Designing a Minibinder Against a Panacea-Domain Antitoxin

The target is the antitoxin SocA-like Panacea domain-containing protein from Sutterellaceae; the sequence used here may be only one domain of it. Panacea domains are found in antitoxins of bacterial toxin-antitoxin systems.

Target sequence: MTACEKAIRYLLAKMDEESGDVMTLPVLQKLLYYSQGFSLTMTGKPLFEEDFEVWQMGPVIPALFEKYGKEPGFRILNSSETGDPGLTADEKEGLDQVYLVYGQFSGWKLRDLVLADPLIAGAPIPSVIPKAAMRDAFLARLEVSGAYEADF

The binder is a helical minibinder of 92 residues.

Starting design: MSEEVKEVIKIARELKKELKELREKYSELEASEKQAMIMAMLGWLEKRTDRLIEALKEGKLSPEKALKILEVFRKRLETARKIYKEFKEEEQ

Co-folded model of the target and the binder:
């Protein structure tokens, strides 16, 4: 299971547990976008290796569109598995904070947030968002000078 | 537990309280990209402060290293406070 698949499994379980709603691909892509940006700034490390691309609907991981893009309504079914997906405590805490803040929004509000994102709004379509550009943009948004810090 | 460790834990507990209070203030703002990300950071720092306190209690983290980490957390808190004031000015 790739790191991206672990993060997806975690977010799917979180949504099922917290609201009972069915995750959709557009919502999942945006939660992963914020989770990756958060990881790059809070831990200095990517949560996963896949890069986002800027498409008309916002940031997407193209492989996920291939995997989930054919289901009606872009629903993600068979989303829950029991047990720990093998994420570290830091990875889970980051996903939890992103879900707590961003998971409360409707899909339309999440869309408005990403399309107002300076990293997305001015980008060529399609284009790849390098991890370094993503880290720098999120650091600037937080107004901090660098990724955190010492392990403990 | 040494007196130095107890003092650092007291500092950490005070910082945690401030982080929580500011995060609650942020939750009352109109949602925006910047507001949401800062709110997530404050929650993250709050949880890491808890882990720092436990590491101090367990002897896994020296009080000197803990103070350096807390200094970074406080700097981020103070930046977030300044940004919060800017949000409040924009609402007027």
């Amino acid at each position: 299971m790739t790191a991206c698949e672990k993060a997806i499994r975690y977010l799917l379980a979180k949504m099922d547990e917290e609201s009972g709603d069915v995750m959709t691909l557009p919502v999942l892509q945006k939660l992963l976008y914020y989770s990756q940006g958060f990881s790059l700034t809070m831990t200095g490390k990517p949560l996963f290796e896949e890069d986002f691309e800027v498409w008309q609907m916002g940031p997407v991981i193209p492989a996920l569109f291939e995997k989930y893009g054919k289901e009606p309504g872009f629903r993600i079914l068979n989303s829950s598995e029991t047990g720990d997906p093998g994420l570290t405590a830091d990875e889970k805490e980051g996903l939890d904070q992103v879900y707590l803040v961003y998971g409360q929004f409707s899909g339309w509000k999440l869309r408005d947030l990403v399309l107002a994102d300076p990293l997305i709004a001015g980008a060529p379509i399609p284009s790849v968002i390098p991890k370094a550009a993503m880290r720098d943009a999120f650091l600037a948004r937080l107004e901090v000078s660098g990724a955190y810090e010492a392990d403990f | 537990m040494s007196e130095e460790v107890k003092e650092v834990i007291k500092i950490a507990r005070e910082l945690k309280k401030e982080l929580k209070e500011l995060r609650e203030k942020y939750s009352e703002l109109e949602a925006s990209e910047k507001q949401a990300m800062i709110m997530a950071m404050l929650g993250w720092l709050e949880k890491r402060t808890d882990r720092l306190i436990e590491a101090l209690k367990e002897g896994k983290l020296s009080p000197e290293k803990a103070l350096k980490i807390l200094e970074v957390f406080r700097k981020r808190l103070e930046t977030a406070r300044k940004i919060y004031k800017e949000f409040k000015e924009e609402e007027q």

The site on the target is mostly helical. Tyr34, Phe38 and Met42 offer a largely nonpolar, aromatic surface, and Val98, Val101, Tyr102 and Leu113 extend it. Beside it lie two acidic residues, Asp90 and Glu93. Arg141 adds a positive charge, and a loop running from Glu143 to Phe152 closes the edge with a mix of polar, acidic and aromatic groups. The binder meets this site mainly with its helices 2 and 3.

Structures and effects on binding alike are a model's reasonable guesses; nothing here has been measured. Each round tests one or more substitutions in the parent, meaning the best design so far, and a variant becomes the new parent only if it is predicted to bind better.

1. Rate Glu33Arg + Arg51Ser + Phe73Trp as a modification to the binder's binding.
Prediction: Harmful, most likely, and by a wide margin; the parent stays. Glu33, near the start of helix 2, forms a salt bridge with the target's Arg141 and a hydrogen bond to Tyr34. Arg33 loses both and sets a positive charge near Arg141, a likely reason for some of the loss. Farther along the helix, Arg51 gives up salt bridges with Asp90 and Glu93, and Ser51 touches Phe152 instead. On helix 3, residue 73 moves its contact from Tyr148 to Phe152. The three effects cannot be separated.

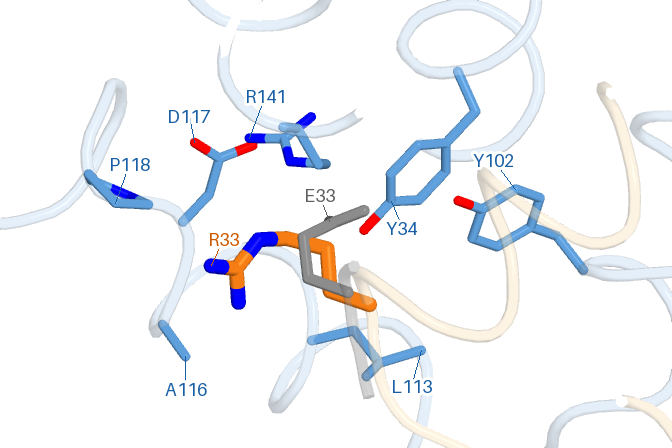
Close-up of Glu33Arg, with the old side chain gray, the new one orange, and target residues Tyr34, Tyr102, Leu113, Ala116, Asp117, Pro118 and Arg141 blue. Dashes in these pictures mark polar contacts in a single prediction; the discussion ignores those that don't recur across predictions.

2. Is the Lys47Leu + Arg48Leu + Glu86Lys variant worse at binding than the parent?
Prediction: Yes, worse; the parent is kept. Leu47, in helix 2, rests against Glu93 and Gln97, which Lys47 only grazes. Next to it, Arg48 has a salt bridge with Asp90 and a hydrogen bond to Tyr148; Leu48 keeps only a contact with Phe152. On helix 3, Lys86 has no steady partner, though it does remove a negative charge from near Glu143. Losing the positive charge of Lys47 beside Glu93 may contribute, but the round does not isolate it.

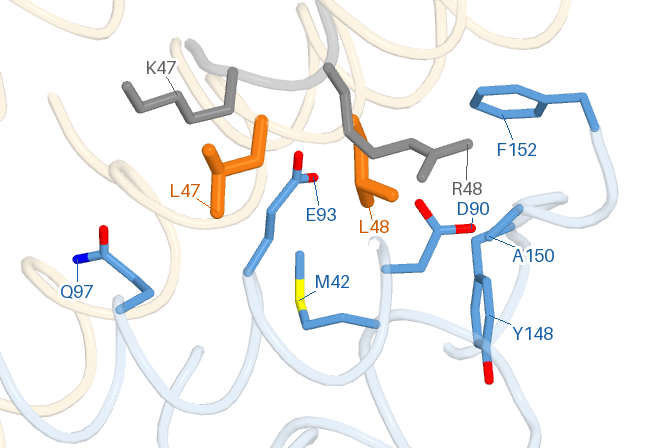
Close-up of Arg48Leu and Lys47Leu, with target residues Met42, Asp90, Glu93, Gln97, Tyr148, Ala150 and Phe152.

3. Is Met39Glu + Met41Ile + Val72Ser a neutral change as far as binding goes?
Prediction: No, it's strongly detrimental, and the parent stands. In the middle of helix 2, Met39 lies at the fringe of the interface near Val101, and Glu39 now sits against that residue. Ile41 keeps Met42 and gains Phe38 but loses Leu142. On helix 3, Ser72 swaps a contact with Tyr148 for a hydrogen bond to Glu149. Placing a charged side chain against nonpolar Val101 is one plausible cost, though the three substitutions arrive together.

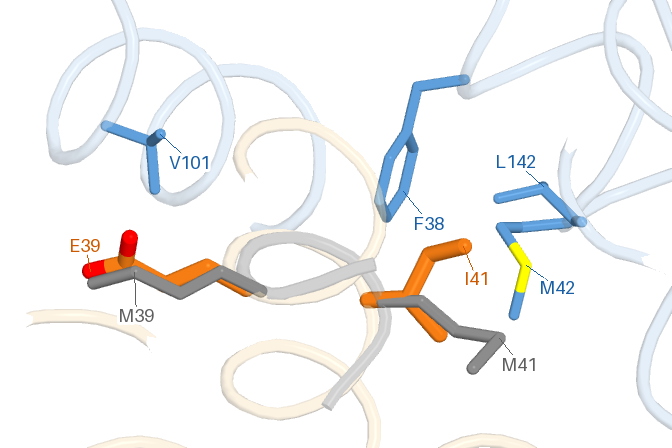
Close-up of Met41Ile and Met39Glu, with target residues Phe38, Met42, Val101 and Leu142.

4. How is binding affected by Trp44Tyr + Leu52Ile + Arg76Tyr?
Prediction: It isn't, really; the variant is about equal, so the parent remains. Trp44, on helix 2, covers Phe38, Met42, Thr43, Asp90, Glu93 and Gly94. Tyr44 holds four of these, losing Thr43 and Asp90. Ile52 loses the contact Leu52 has with Phe152. On helix 3, Tyr76 gives up a hydrogen bond to the backbone of Gly146 but keeps Val144 and adds Tyr148. Tyr44 is still a large aromatic, which may be why the trio is tolerated.

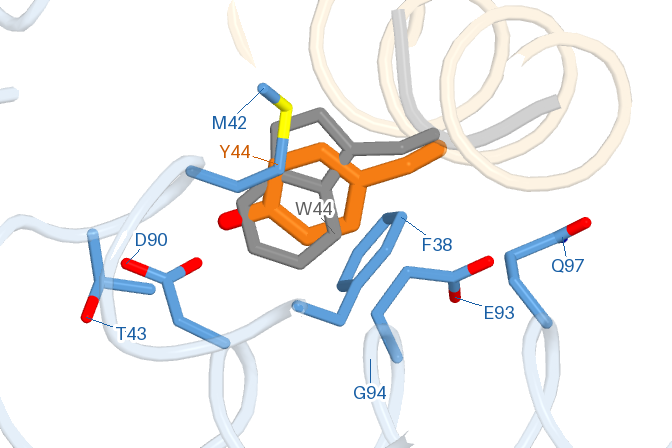
Close-up of Trp44Tyr, with target residues Phe38, Met42, Thr43, Asp90, Glu93, Gly94 and Gln97.

5. Does Trp44Arg render the binder less effective at binding the target?
Prediction: Yes, far less effective; the parent is unchanged. This substitution is made alone, so the loss belongs to position 44. The model does not place the variant reliably, so its new contacts cannot be read. The likely reason is that Arg brings a charge to a spot where Trp44 spreads a broad, mostly nonpolar surface over Phe38 and Met42. Nearby Asp90 and Glu93 evidently do not make up for that in the prediction.

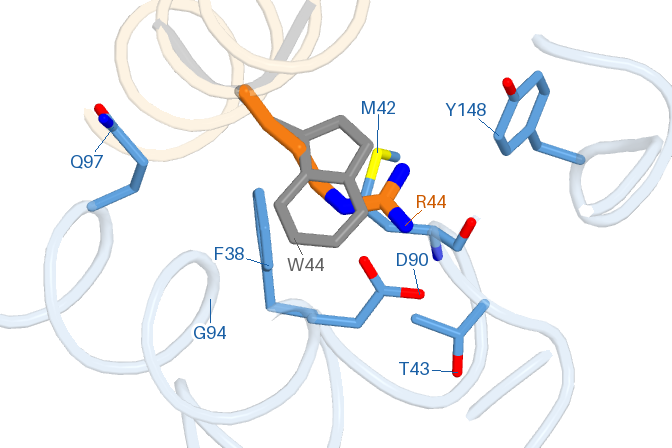
Close-up of Trp44Arg, the variant laid onto the earlier design's pose, with target residues Phe38, Met42, Thr43, Asp90, Gly94, Gln97 and Tyr148.

6. Does binding survive Ala40Val intact?
Prediction: Yes, and it improves; this variant becomes the new parent. Ala40, at the center of helix 2, touches the target's Phe38 and Gln97. Val40 keeps both and reaches Val98, Val101 and Tyr102 as well. The probable reason is simple: a somewhat larger nonpolar side chain covers more of a nonpolar surface. Around it, Trp44 gains a hydrogen bond to Asp90, while Met37 loses contacts with Tyr34 and Tyr102.

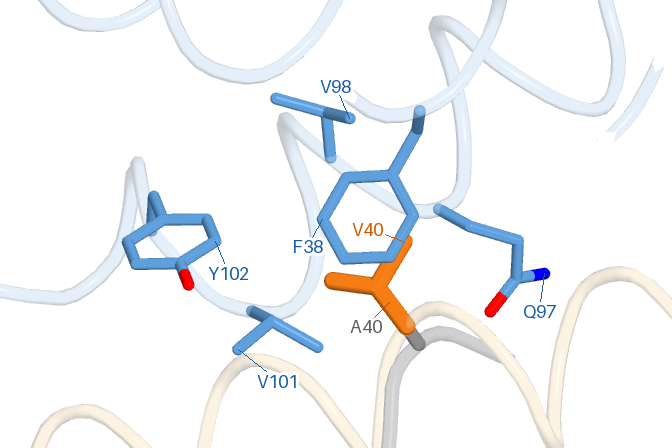
Close-up of Ala40Val, with target residues Phe38, Gln97, Val98, Val101 and Tyr102.

7. Rate Lys47Gln + Arg48Met + Arg51Glu as a modification to the binder's binding.
Prediction: Harmful, most likely; the Val40 design stays as parent. All three sit on helix 2. Gln47 still touches Glu93. Arg48 loses salt bridges with Asp90 and Glu149, and Met48 makes only loose contacts. Arg51 has salt bridges with Asp90 and Glu93, whereas Glu51 puts a negative charge close to those same two acids. That repulsion is a likely contributor, though the other two changes may share the blame.

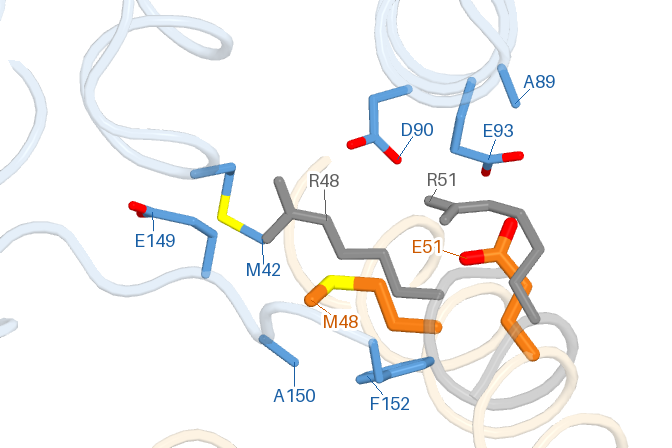
Close-up of Arg48Met and Arg51Glu, with target residues Met42, Ala89, Asp90, Glu93, Glu149, Ala150 and Phe152.

8. Is the Ala31Ile + Met41Val + Trp44His variant worse at binding than the parent?
Prediction: Yes, worse; the parent does not change. Ile31, in the loop before helix 2, keeps Phe105, and its backbone gains a hydrogen bond to Lys109. Val41 holds Met42 and Leu142 and adds Phe38. His44 still meets Phe38 and Met42 and gains hydrogen bonds to Glu93 and Glu149, but loses Thr43, Asp90 and Gly94. The smaller, more polar ring at 44 may be the weak point; the combination leaves that unproven.

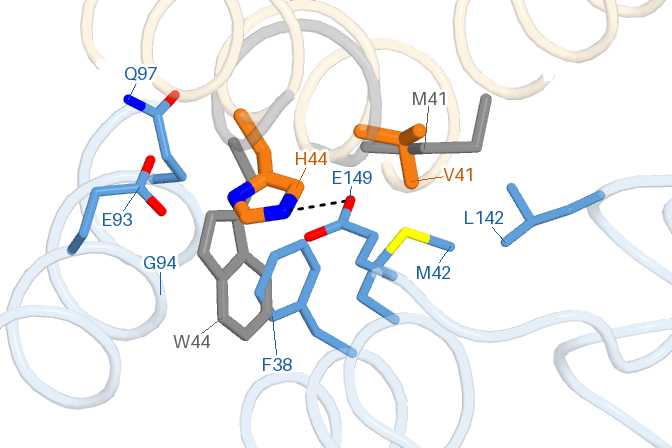
Close-up of Trp44His and Met41Val, with target residues Phe38, Met42, Glu93, Gly94, Gln97, Leu142 and Glu149.

9. Is Glu33Lys + Leu52Phe + Phe73Thr a neutral change as far as binding goes?
Prediction: No, it's strongly detrimental; the parent holds. Lys33 gives up Glu33's salt bridge with Arg141 and places like charges near each other, though it gains a hydrogen bond to the backbone of Ala116. Phe52 retains the contact with Phe152. On helix 3, Thr73 has no steady contact where Phe73 touches Glu149. The charge reversal opposite Arg141 is a reasonable suspect, but not an isolated one.

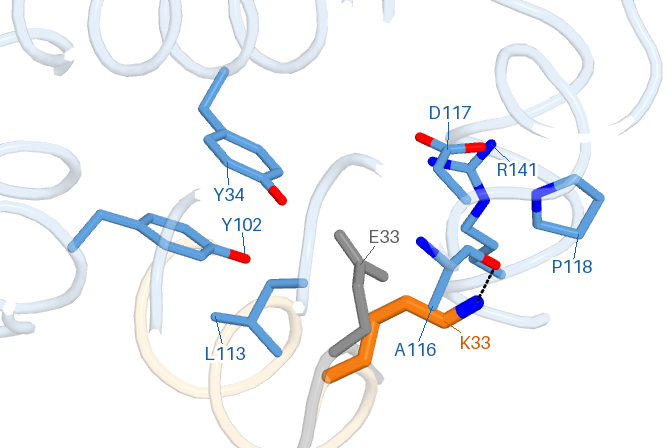
Close-up of Glu33Lys, with target residues Tyr34, Tyr102, Leu113, Ala116, Asp117, Pro118 and Arg141.

10. How is binding affected by Ala36Pro?
Prediction: It isn't, really; the two are about level, and the parent stays. Ala36, in the first part of helix 2, touches Tyr102, and Pro36 touches both Tyr102 and Phe105. Elsewhere, Met37 gains Tyr34, while Lys34 loses its contact with Glu143 and Trp44 loses its hydrogen bond to Asp90. These gains and losses may roughly cancel.

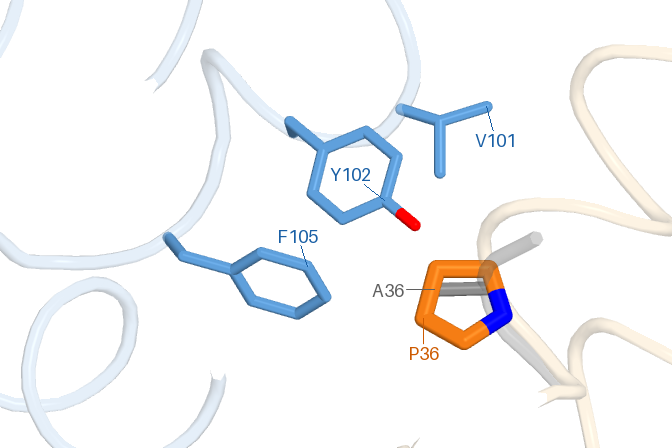
Close-up of Ala36Pro, with target residues Val101, Tyr102 and Phe105.

11. Does Met37Val + Val40Leu + Gly43Ser render the binder less effective at binding the target?
Prediction: Yes, far less effective; the parent is retained. In the parent, Met37 fills a space among Phe38, Phe138, Arg141 and Leu142, Val40 covers five target residues, and Gly43 lies near Gln97, all on helix 2. The variant has no dependable modelled position, so its contacts cannot explain the loss. Shortening Met37, enlarging Val40 and adding a side chain at 43 are all possible causes.

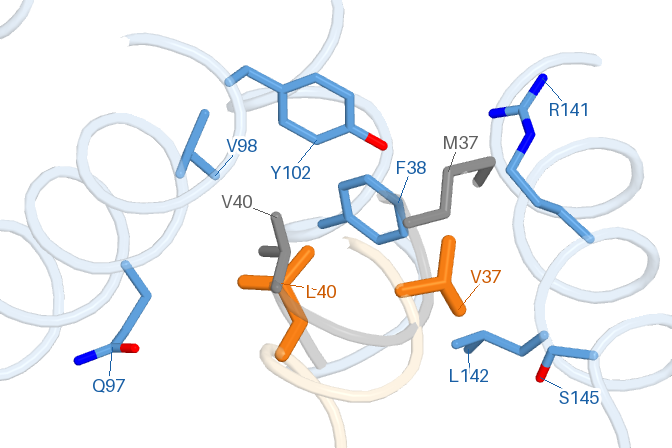
Close-up of Val40Leu and Met37Val, with target residues Phe38, Gln97, Val98, Tyr102, Arg141, Leu142 and Ser145.

12. Does binding survive Ala36Leu + Arg48Thr + Arg76Tyr intact?
Prediction: Yes, and it improves; this variant is the new parent. Ala36 touches only Tyr102, while Leu36 reaches Val101, Tyr102, Phe105 and Leu113. Thr48 trades Arg48's salt bridges with Asp90 and Glu149 for contacts with Tyr148 and Phe152. On helix 3, Tyr76 loses a salt bridge with Glu149 but keeps Val144 and the hydrogen bond to the backbone of Gly146, and adds Met42. The extra nonpolar cover from Leu36 probably helps, but credit belongs to the set.

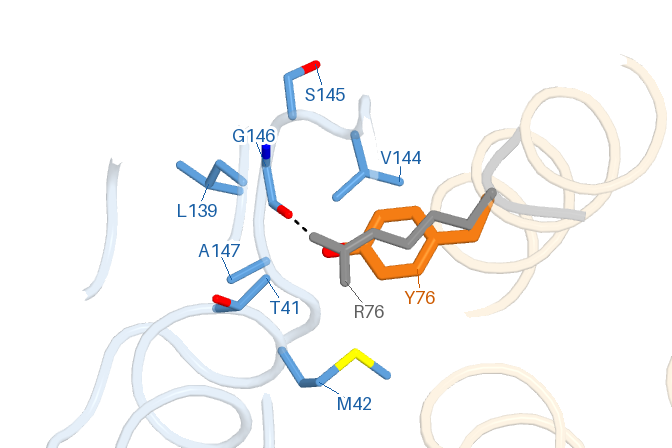
Close-up of Arg76Tyr, with target residues Thr41, Met42, Leu139, Val144, Ser145, Gly146 and Ala147.

13. Rate Glu33Tyr + Phe73Val + Ile83Tyr as a modification to the binder's binding.
Prediction: Harmful, most likely, and severely so; the parent is untouched. Glu33 has its salt bridge with Arg141 plus contacts with Leu113 and Ala116. On helix 3, Phe73 meets Tyr148 and Ile83 meets Glu143. The variant's placement is too uncertain for its contacts to be read. Tyr33 cannot supply the negative charge that pairs with Arg141, which may explain part of the drop.

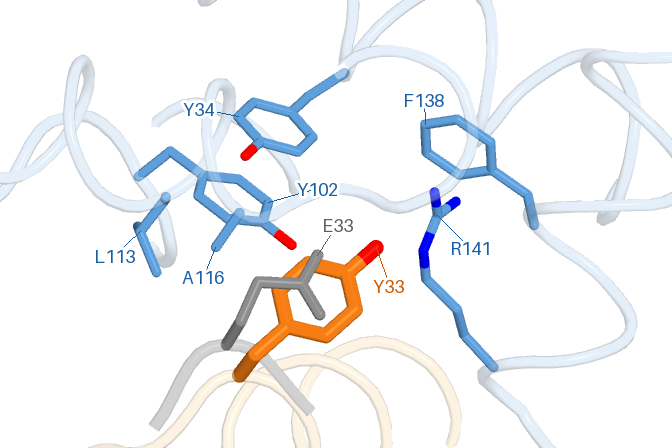
Close-up of Glu33Tyr, with target residues Tyr34, Tyr102, Leu113, Ala116, Phe138 and Arg141.

14. Is the Tyr76Phe variant worse at binding than the parent?
Prediction: No, they're comparable, so the parent remains. The substitution removes one hydroxyl group from helix 3. Phe76 loses the hydrogen bond to the backbone of Gly146 but keeps Met42 and Val144. The retained aromatic contacts probably matter more here than that single hydrogen bond.

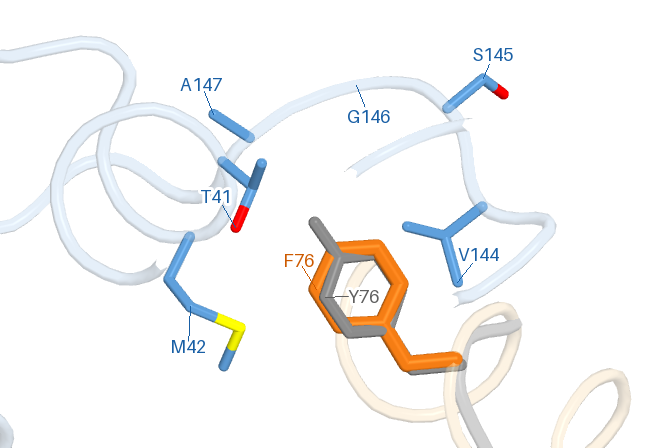
Close-up of Tyr76Phe, with target residues Thr41, Met42, Val144, Ser145, Gly146 and Ala147.

15. Is Trp44Arg a neutral change as far as binding goes, now that the parent carries Leu36, Val40, Thr48 and Tyr76?
Prediction: No, it's strongly detrimental, and the parent stays. In this parent, Trp44 covers Phe38, Met42, Thr43, Glu93 and Gly94 and has a hydrogen bond to Tyr148. Once more the Arg variant cannot be placed with any certainty. The same inference holds as in round 5: a charged chain is a poor stand-in for a broad aromatic over Phe38 and Met42.

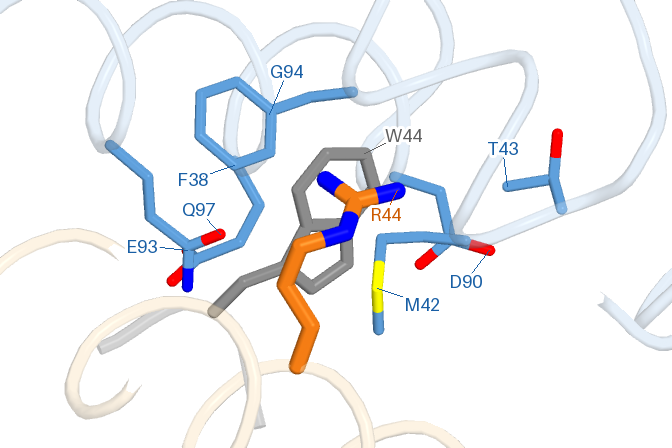
Close-up of Trp44Arg in the later parent, with target residues Phe38, Met42, Thr43, Asp90, Glu93, Gly94 and Gln97.

16. How is binding affected by Lys47Glu + Leu61Phe + Ile69Arg?
Prediction: Negatively; the parent is kept. Glu47 still touches Glu93, now with matching negative charge. Phe61, in the loop between helices 2 and 3, keeps Phe152. Arg69, on helix 3, loses Tyr148 but gains a salt bridge with Glu149. That gain does not rescue the variant; the like charges at 47 and Glu93 may be part of the reason.

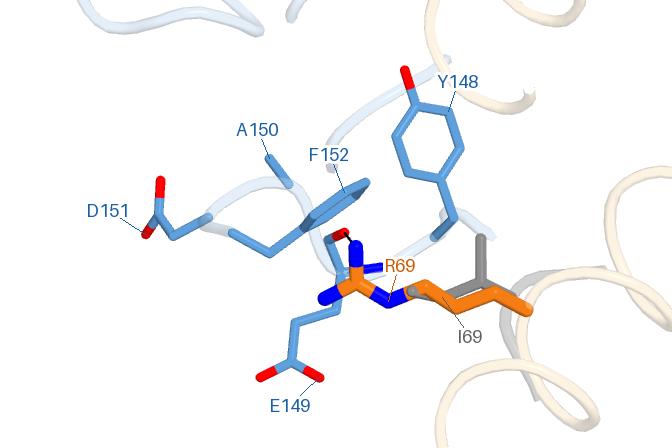
Close-up of Ile69Arg, with target residues Tyr148, Glu149, Ala150, Asp151 and Phe152.

17. Does Trp44Asn + Leu52Met + Ile69Leu render the binder less effective at binding the target?
Prediction: Yes, far less effective; the parent stands. Trp44 has the broad contacts described in round 15, Leu52 touches Phe152, and Ile69 touches Tyr148 and Phe152. No trustworthy arrangement emerges for the variant, so its contacts offer no explanation. Asn44 is small and polar, a likely handicap beside Phe38 and Met42, whereas the other two swaps stay nonpolar.

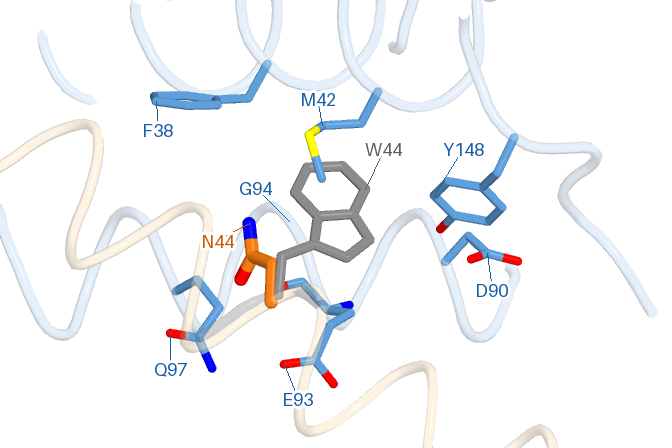
Close-up of Trp44Asn, the variant laid onto the earlier design's pose, with target residues Phe38, Met42, Asp90, Glu93, Gly94, Gln97 and Tyr148.

18. Does binding survive Trp44Met intact?
Prediction: Yes, intact; the variant is about equal, so it does not replace the parent. Met44 keeps Phe38, Met42 and Gly94 and adds Gln97, but loses Thr43, Glu93 and the hydrogen bond to Tyr148. Met is long and nonpolar, which probably lets it cover Phe38 and Met42 well enough without an aromatic ring.

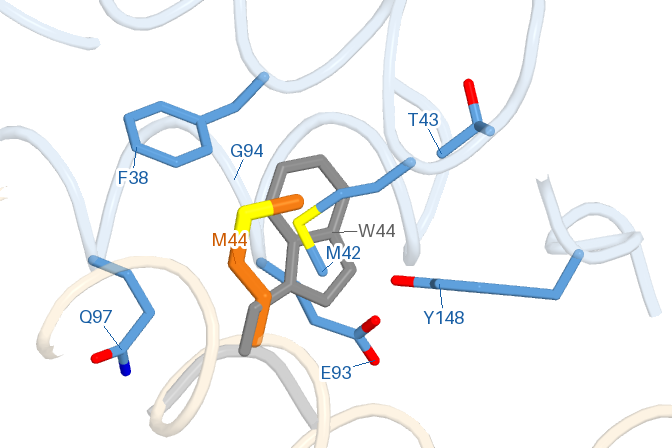
Close-up of Trp44Met, with target residues Phe38, Met42, Thr43, Glu93, Gly94, Gln97 and Tyr148.

The overall best is the variant from round 12, which carries Ala36Leu, Ala40Val, Arg48Thr and Arg76Tyr relative to the start and is predicted to bind far better than it.

Final design: MSEEVKEVIKIARELKKELKELREKYSELEASEKQLMIMVMLGWLEKTTDRLIEALKEGKLSPEKALKILEVFRKYLETARKIYKEFKEEEQ

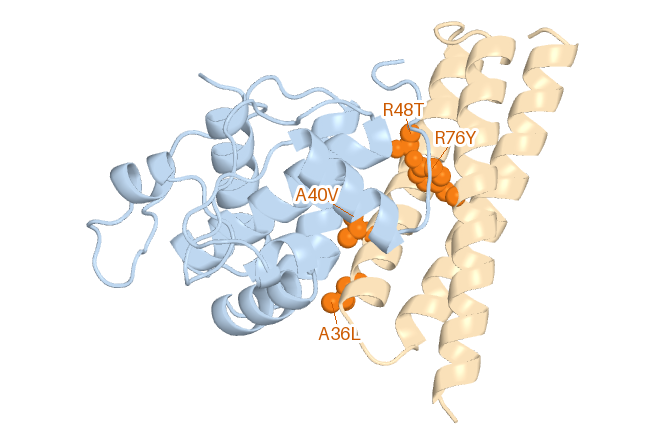
The whole final complex, with the target pale blue, the binder pale orange, and the side chains that differ from the start shown as orange spheres.

What this target wants from a binder

The predictions favor a nonpolar stripe along helix 2, facing Phe38, Met42, Val101 and Tyr102. Position 40 gives the clearest gain: Val beats Ala when changed alone. Leu at 40 appears only in a failed combination, so its own effect is unknown. At position 36, Pro is neutral alone, and Leu belongs to a winning set and makes the widest contacts.

Position 44 calls for a large, mostly nonpolar side chain. Trp and Met are comparable, and Tyr is tolerated in company. Arg fails badly in two different parents, and the combinations containing His or Asn also lose.

Charge matters at the edges. Position 33 appears to want a negative charge opposite Arg141, since every combination that replaces Glu33 falls far behind. Positive charge at 47 and 51 suits the acidic pair Asp90 and Glu93, and every set that changes either residue loses, though neither is tested alone. Position 48 is more forgiving: Thr sits in a winning set even though it gives up Arg48's salt bridges.

On helix 3, position 76 accepts Tyr or Phe equally, so an aromatic against Met42 and Val144 seems sufficient. Phe73 and Ile69 are best left alone for now, because every combination that alters them loses, though none shows which change is at fault.

The things to avoid are a charged or small polar side chain at 44, a positive charge facing Arg141, and a negative charge facing Asp90 and Glu93.